Our starting design was an 89-residue helical minibinder, modelled against a TfoX/Sxy family protein from Hyphomonadaceae. All the structures and outcomes here came from computation, and none from experiment.

The target: MTKQDNPFHTYVEDLFANLGRIRIRKMFGGAGVYSGEDMFALIDQDQIYVKSDDALKADLVDEGGQPFEWTNPNTGKTITMSYVSLPVNALDDRDEASGWARKALDVAVQARRAKVKSPRRTTF

The starting binder: PSQEAKEAIAYLESIKNAFLKKFRKAQKIGDPKKRKEMIDFLLYMFEDVLKQFKKKVVDPFEAQGRFDDARAVAQKIEKVYDEVLKANQ

Modelled complex:
């Protein structure tokens, strides 16, 4: 049995090949997608969502991306997270997908750097 | 605080409880490396949930001049975050 026994994860590794080395780590029912220590994307129900600030979110939504919603299992209510799905036209275009992923990685790197400087202030 | 702020505080308590259940499940992972990775992932997601909650609820209260409501909810966010950090020490 290989380390990655999920065909969708193999597809994601190929889709983001132009970004360089990435790692996919399984989490409860989904996965985090990392470059080094930075989680720049997540996988949920075979959908790819990339880490976004407000500007990148607007760009992705303009191309048909949908914000990721976390559902509180206790109430059924949702919270829109700082991740947005890749546009459909990127899902079979390695250059397009890696372009979005690079922007998302920049967002994740900046978020990590801001936390190192002022952990409480940058979180809330 | 207003009724709206009280409802927000109750939702934050419910969010905390949902994540505490996930953290307790993660603490039972036998492999220390996988346990740390899961805890770090859950903290990352929890922090994002709280950040989005602040943007959706606290920031509009401030913009409307409802500073007592904004303060009450922001204080609850901090309390909930501290409780989760302590639970995972």
């Amino acid at each position: 049995m290989t380390k990655q026994d999920n065909p969708f994860h193999t597809y994601v590794e190929d889709l983001f090949a132009n970004l360089g080395r990435i790692r996919i780590r399984k989490m409860f029912g989904g996965a985090g997608v990392y470059s080094g220590e930075d989680m720049f994307a997540l996988i949920d129900q075979d959908q790819i969502y990339v880490k976004s600030d407000d500007a990148l979110k607007a760009d992705l939504v303009d191309e048909g991306g949908q914000p990721f919603e976390w559902t509180n299992p206790n109430t059924g209510k949702t919270i829109t997270m700082s991740y947005v799905s890749l546009p459909v036209n990127a899902l079979d275009d390695r250059d397009e997908a890696s372009g979005w992923a690079r922007k998302a990685l920049d967002v994740a790197v900046q978020a990590r750097r801001a936390k190192v400087k002022s952990p409480r202030r940058t979180t809330f | 605080p207003s009724q709206e702020a009280k409802e927000a505080i109750a939702y934050l308590e419910s969010i905390k409880n949902a994540f505490l259940k996930k953290f307790r499940k993660a603490q039972k992972i036998g492999d220390p490396k996988k346990r740390k990775e899961m805890i770090d992932f859950l903290l990352y997601m929890f922090e994002d949930v709280l950040k989005q909650f602040k943007k959706k609820v606290v920031d509009p209260f401030e913009a409307q001049g409802r500073f007592d409501d904004a303060r009450a909810v922001a204080q609850k966010i901090e309390k909930v975050y501290d409780e989760v950090l302590k639970a995972n020490q």

The binder's first helix lay against the target's Trp70 and the loop beyond it. Its second helix made most of the contacts, running from the target's Arg25, Met27 and Phe28 across to Met81 and Ser82. Its third helix met the target's tail at Phe124. Each step mutated the best binder so far, which we'll call the reference.

## Step 1: Positions 37 and 41

With glutamate 37 to methionine and phenylalanine 41 to tyrosine, predicted affinity sank far below the reference. Met37 still touched the target's Arg25 and reached Met27, but Glu37's salt bridge to that arginine was gone. Tyr41 kept the phenylalanine's contacts with the target's Met27 and Met39, bringing a hydroxyl to a greasy patch. Either mutation could have been costly.

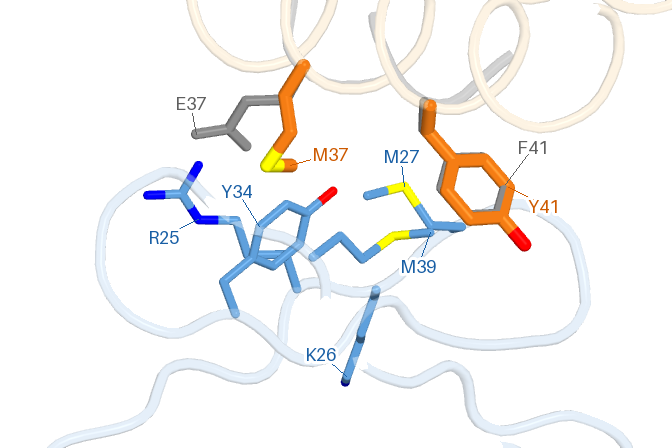
Glutamate 37 to methionine and phenylalanine 41 to tyrosine near the target's Arg25, Met27 and Met39, with old side chains gray, new ones orange and target residues blue. Dashes in these pictures mark polar contacts in a single prediction; the discussion ignores those that don't recur across predictions.

## Step 2: Position 77

From what the model said, isoleucine 77 to leucine likely had no effect on binding. Both side chains rested against the target's Phe124, which apparently accepted either branching pattern. We kept isoleucine.

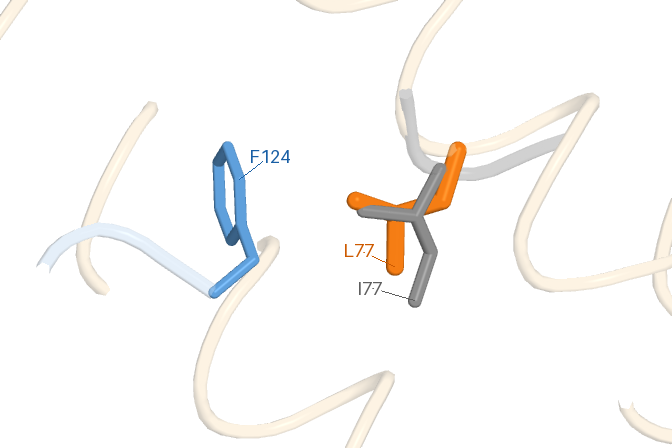
Isoleucine 77 to leucine beside the target's Phe124.

## Step 3: Position 19

Carrying phenylalanine 19 to leucine, the binder was predicted to be severely impaired. Phe19 had lain against the target's Trp70, and with leucine the model could no longer place the binder reliably. A smaller side chain with no flat face may have been a poor partner for tryptophan.

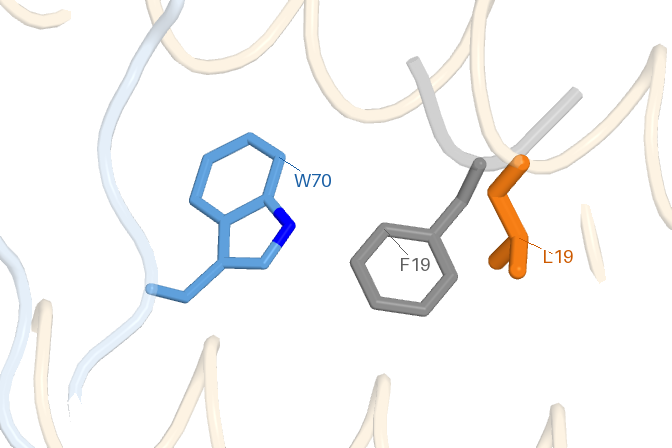
Phenylalanine 19 to leucine beside the target's Trp70.

## Step 4: Position 48

The aspartate 48 to serine variant was computed to be a much weaker binder. Asp48 had formed a salt bridge with the target's Lys51, touched Met81, and hydrogen-bonded to Ser82, including its backbone. The variant had no dependable docking arrangement. Serine, shorter and uncharged, probably could not replace the carboxylate.

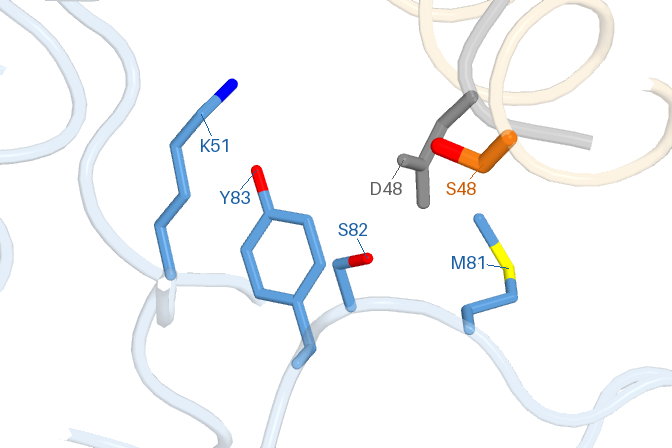
Aspartate 48 to serine near the target's Lys51, Met81 and Ser82.

## Step 5: Positions 52 and 78

Together, glutamine 52 to asparagine and glutamate 78 to aspartate tightened predicted binding. Gln52 had touched the target's Met81. The shorter Asn52 kept that contact, added Thr80 and hydrogen-bonded to Ser82. Binder position 78 only grazed the target's Phe124, before and after. The new hydrogen bond was a tempting explanation, but neither mutation was tested alone. Both entered the reference.

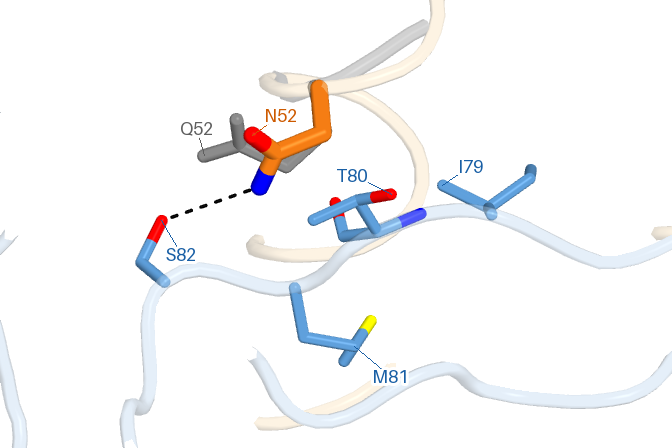
Glutamine 52 to asparagine near the target's Thr80, Met81 and Ser82.

## Step 6: Position 51

With lysine 51 to leucine, predicted affinity stayed level. The binder's lysine had only brushed the target's Ser82 and Phe124, and leucine just skimmed Phe124. So peripheral a position seemed to have little to offer, and lysine stayed.

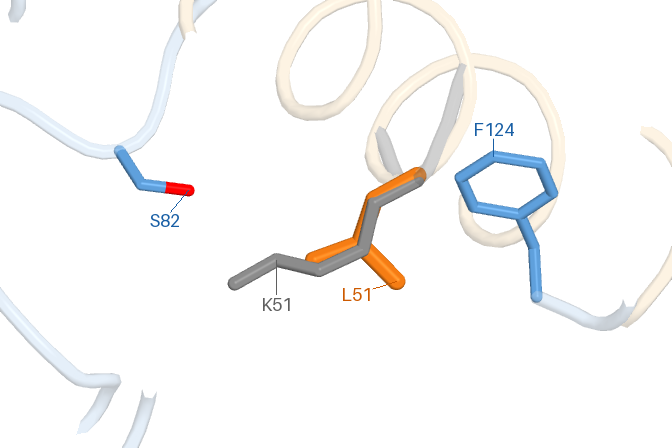
Lysine 51 to leucine near the target's Ser82 and Phe124.

## Step 7: Position 38

According to the model, methionine 38 to lysine likely diminished binding sharply. Met38 had nestled against the target's Met27 and Phe28, and the variant's placement became uncertain. With the target's Arg25 and Lys26 on the same stretch, an added positive charge was plausibly unwelcome.

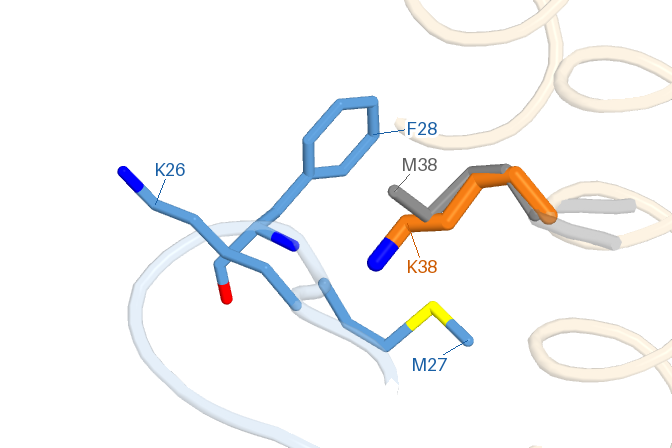
Methionine 38 to lysine, overlaid on the earlier design's pose, near the target's Lys26, Met27 and Phe28.

## Step 8: Position 19

Carrying phenylalanine 19 to tyrosine, the binder was greatly impaired in modelled binding. As with leucine, the model found no convincing way to dock it. So an aromatic ring for the target's Trp70 was not enough. The site seemed to need phenylalanine's shape, perhaps leaving no room or partner for a hydroxyl.

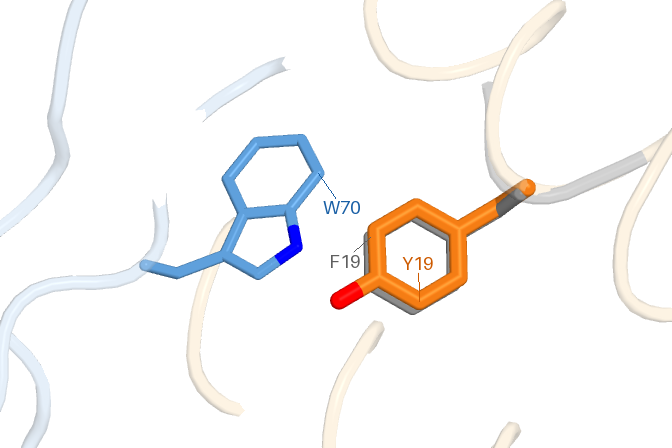
Phenylalanine 19 to tyrosine, overlaid on the earlier design's pose, beside the target's Trp70.

## Step 9: Positions 47 and 54

The variant with glutamate 47 to alanine and lysine 54 to glycine was predicted to be a far weaker binder. Position 47 traded its salt bridge with the target's Lys115 for a contact with Phe124. Lys54 had leaned on that phenylalanine, whereas glycine made no lasting contact. Glycine also tends to destabilize helices, though this pair could not tell us which mutation did the damage.

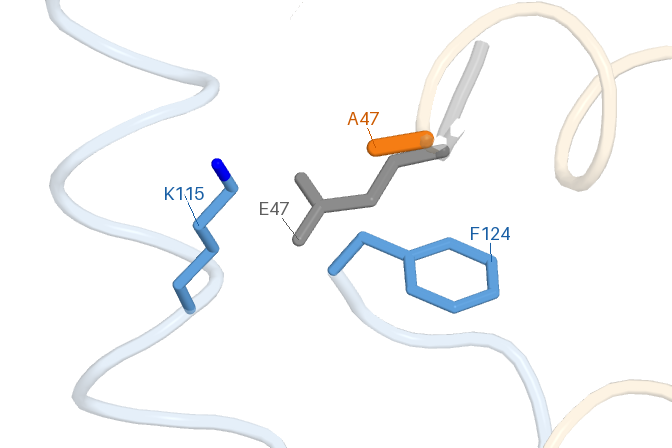
Glutamate 47 to alanine near the target's Lys115 and Phe124.

## Step 10: Position 44

Introduced into the reference, tyrosine 44 to glutamate tightened computed binding. The tyrosine had touched and hydrogen-bonded to the target's Lys51 and Met39, the latter through its backbone. Glutamate gave up Met39, but formed a salt bridge with Lys51 and a hydrogen bond to the target's Tyr83. A carboxylate apparently suited that lysine better than a ring did, and we carried Glu44 forward.

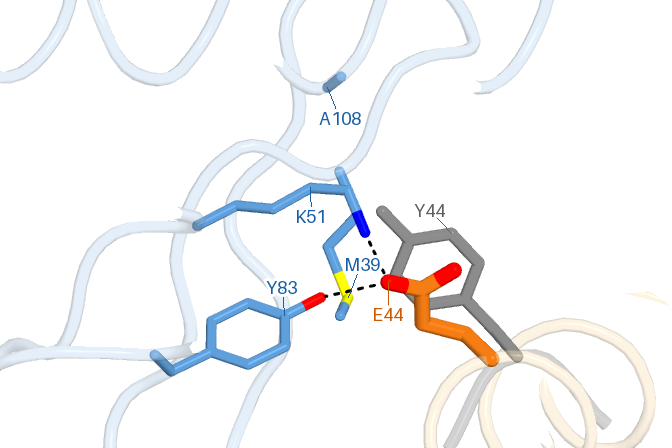
Tyrosine 44 to glutamate near the target's Met39, Lys51 and Tyr83.

## Step 11: Position 11

With tyrosine 11 to glutamate, predicted affinity rose above the reference. The ring had rested against the target's Asn72, Thr75, Lys77 and Ile79. Glutamate hydrogen-bonded to Asn72 and Thr75 and stayed against Lys77, so this polar loop seemed to prefer a hydrogen-bond acceptor. Some nonpolar contacts along the binder's first helix fell away, while its Lys56 gained a hydrogen bond to the backbone of the target's Thr78. Glu11 joined the reference.

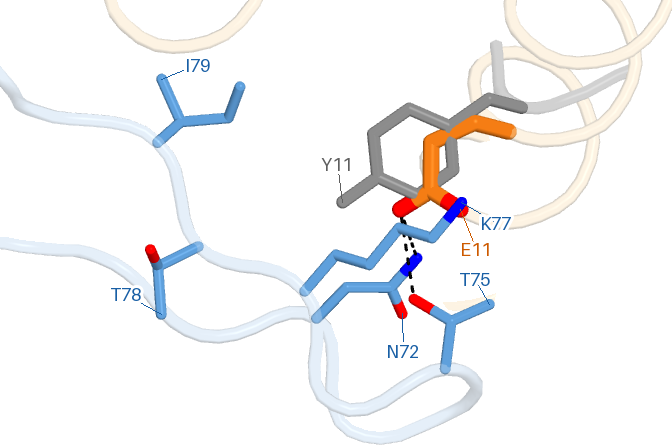
Tyrosine 11 to glutamate near the target's Asn72, Thr75, Lys77 and Ile79.

## Step 12: Position 48

The model suggested that aspartate 48 to phenylalanine greatly diminished binding. The ring still touched the target's Met81 and Ser82, but the hydrogen bonds to Ser82 vanished, and the binder's Met45 lost its contacts too. Taken with the serine result, this pointed to a need for aspartate's particular hydrogen bonding.

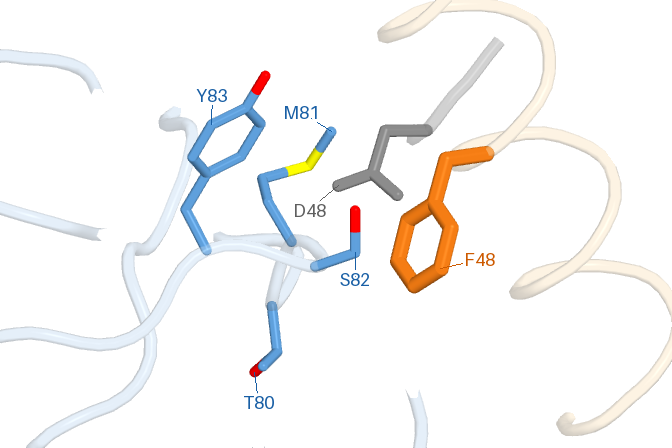
Aspartate 48 to phenylalanine near the target's Met81 and Ser82.

## Step 13: Positions 45 and 81

Carrying methionine 45 to tyrosine and tyrosine 81 to histidine, the binder was essentially unchanged in predicted binding. Position 45 left the target's Leu42 and Tyr83 for Phe68, Trp70 and Met81. His81 kept the target's Phe124 but lost Thr122. Gains and losses may have cancelled, or neither mutation mattered much. We kept neither.

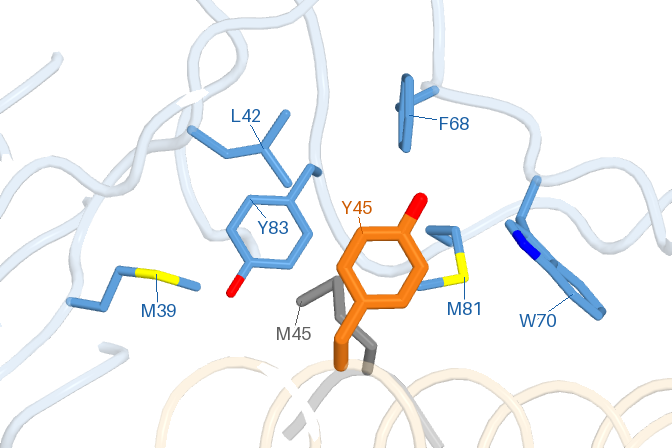
Methionine 45 to tyrosine among the target's Leu42, Phe68, Trp70, Met81 and Tyr83.

## Step 14: Position 18

The alanine 18 to valine variant was computed to be about equivalent to the reference. Both residues touched the target's Pro73, while the binder's Ser14 lost a backbone hydrogen bond with the target's Asn74. The extra bulk brought no new partner, and alanine stayed.

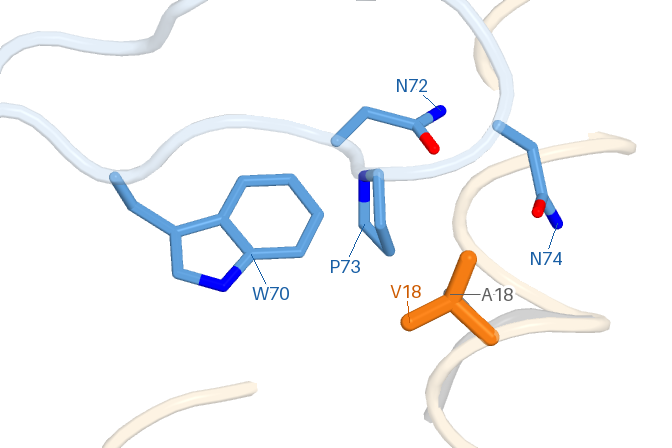
Alanine 18 to valine near the target's Pro73 and Asn74.

## Step 15: Position 47

On its own, glutamate 47 to arginine preserved predicted binding. The salt bridge with the target's Lys115 became a contact between like charges. Since even reversing the charge made little difference, that bridge probably contributed little. The reference kept glutamate.

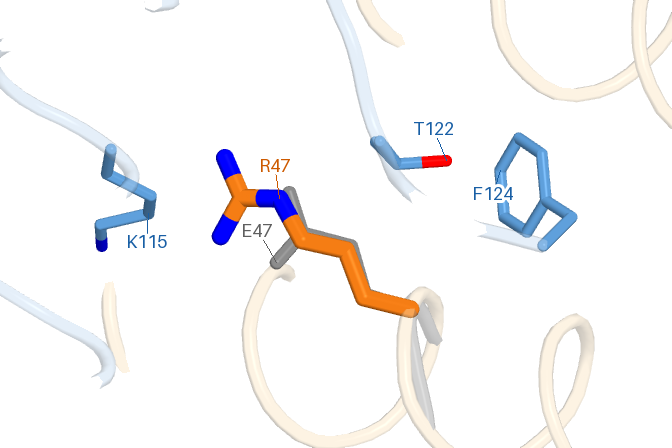
Glutamate 47 to arginine near the target's Lys115 and Phe124.

## Step 16: Position 47

With glutamate 47 to methionine, modelled affinity again stayed level, and the reference stood. Methionine left the target's Lys115 and settled against Phe124, as alanine had. That turned suspicion for the loss in step 9 toward lysine 54 to glycine, although alanine was never tested alone.

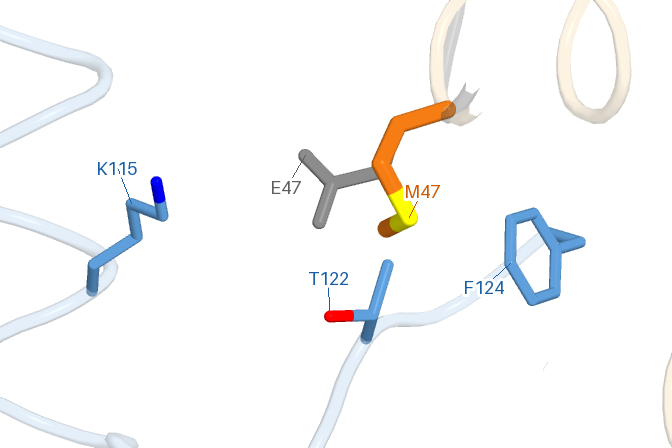
Glutamate 47 to methionine near the target's Lys115 and Phe124.

## Step 17: Position 45

By the model's account, methionine 45 to isoleucine likely left binding as it was. Methionine had pressed against the target's Leu42 and Tyr83, whereas isoleucine only grazed Leu42, Trp70 and Met81. A snug fit here seemed unnecessary, though a new contact between the binder's Glu44 and the target's Met39 may have compensated. Methionine stayed.

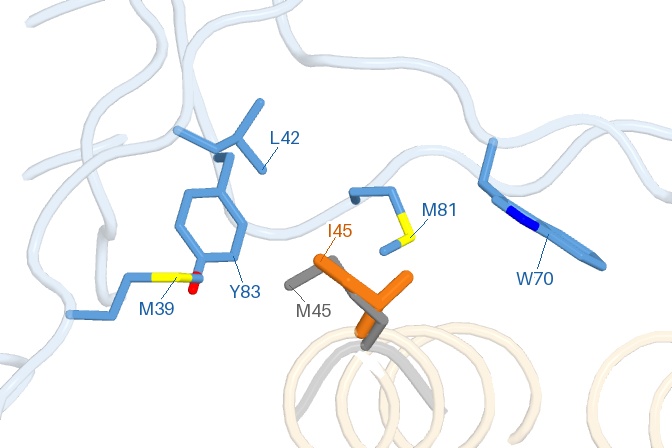
Methionine 45 to isoleucine among the target's Leu42, Trp70, Met81 and Tyr83.

## Step 18: Position 38

Carrying methionine 38 to glutamate, the binder was about unchanged in predicted binding, so we kept methionine. Glutamate held the contacts with the target's Met27 and Phe28 and added a hydrogen bond to the Phe28 backbone. Lysine's earlier trouble therefore probably came from its positive charge, since a charged side chain as such could be accommodated.

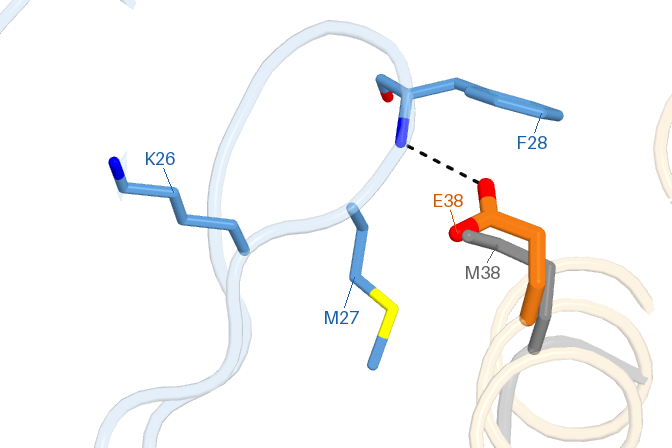
Methionine 38 to glutamate near the target's Lys26, Met27 and Phe28.

## What the predictions favored

The best design was the reference from step 11, with Glu11, Glu44, Asn52 and Asp78. It had a confidently modelled interface and was predicted to bind far better than the start.

Its sequence: PSQEAKEAIAELESIKNAFLKKFRKAQKIGDPKKRKEMIDFLLEMFEDVLKNFKKKVVDPFEAQGRFDDARAVAQKIDKVYDEVLKANQ

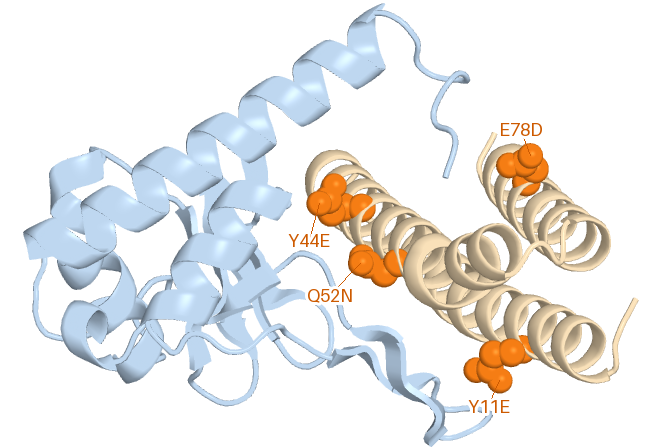
The final complex, with the target pale blue, the binder pale orange and side chains that differ from the start as orange spheres.

So what did this target want? The predictions favored phenylalanine at binder position 19, against the target's Trp70, and aspartate at 48, hydrogen-bonded to Ser82. Neither tolerated the replacements tried. They preferred glutamate to tyrosine at 11, facing the target's Asn72 and Thr75, and at 44, facing its Lys51 and Tyr83. Asn52, also bonded to Ser82, was favored in company with Asp78.

Binder positions 18, 45, 47, 51 and 77 were forgiving of the substitutions tried, and 38 accepted methionine or glutamate. The predictions argued against lysine at 38, against replacing Glu37 and Phe41 together, and against alanine at 47 combined with glycine at 54. Overall, they favored keeping the binder's nonpolar contacts with the target's Trp70, Met27, Phe28 and Phe124, and placing carboxylates where the target offered them hydrogen bonds.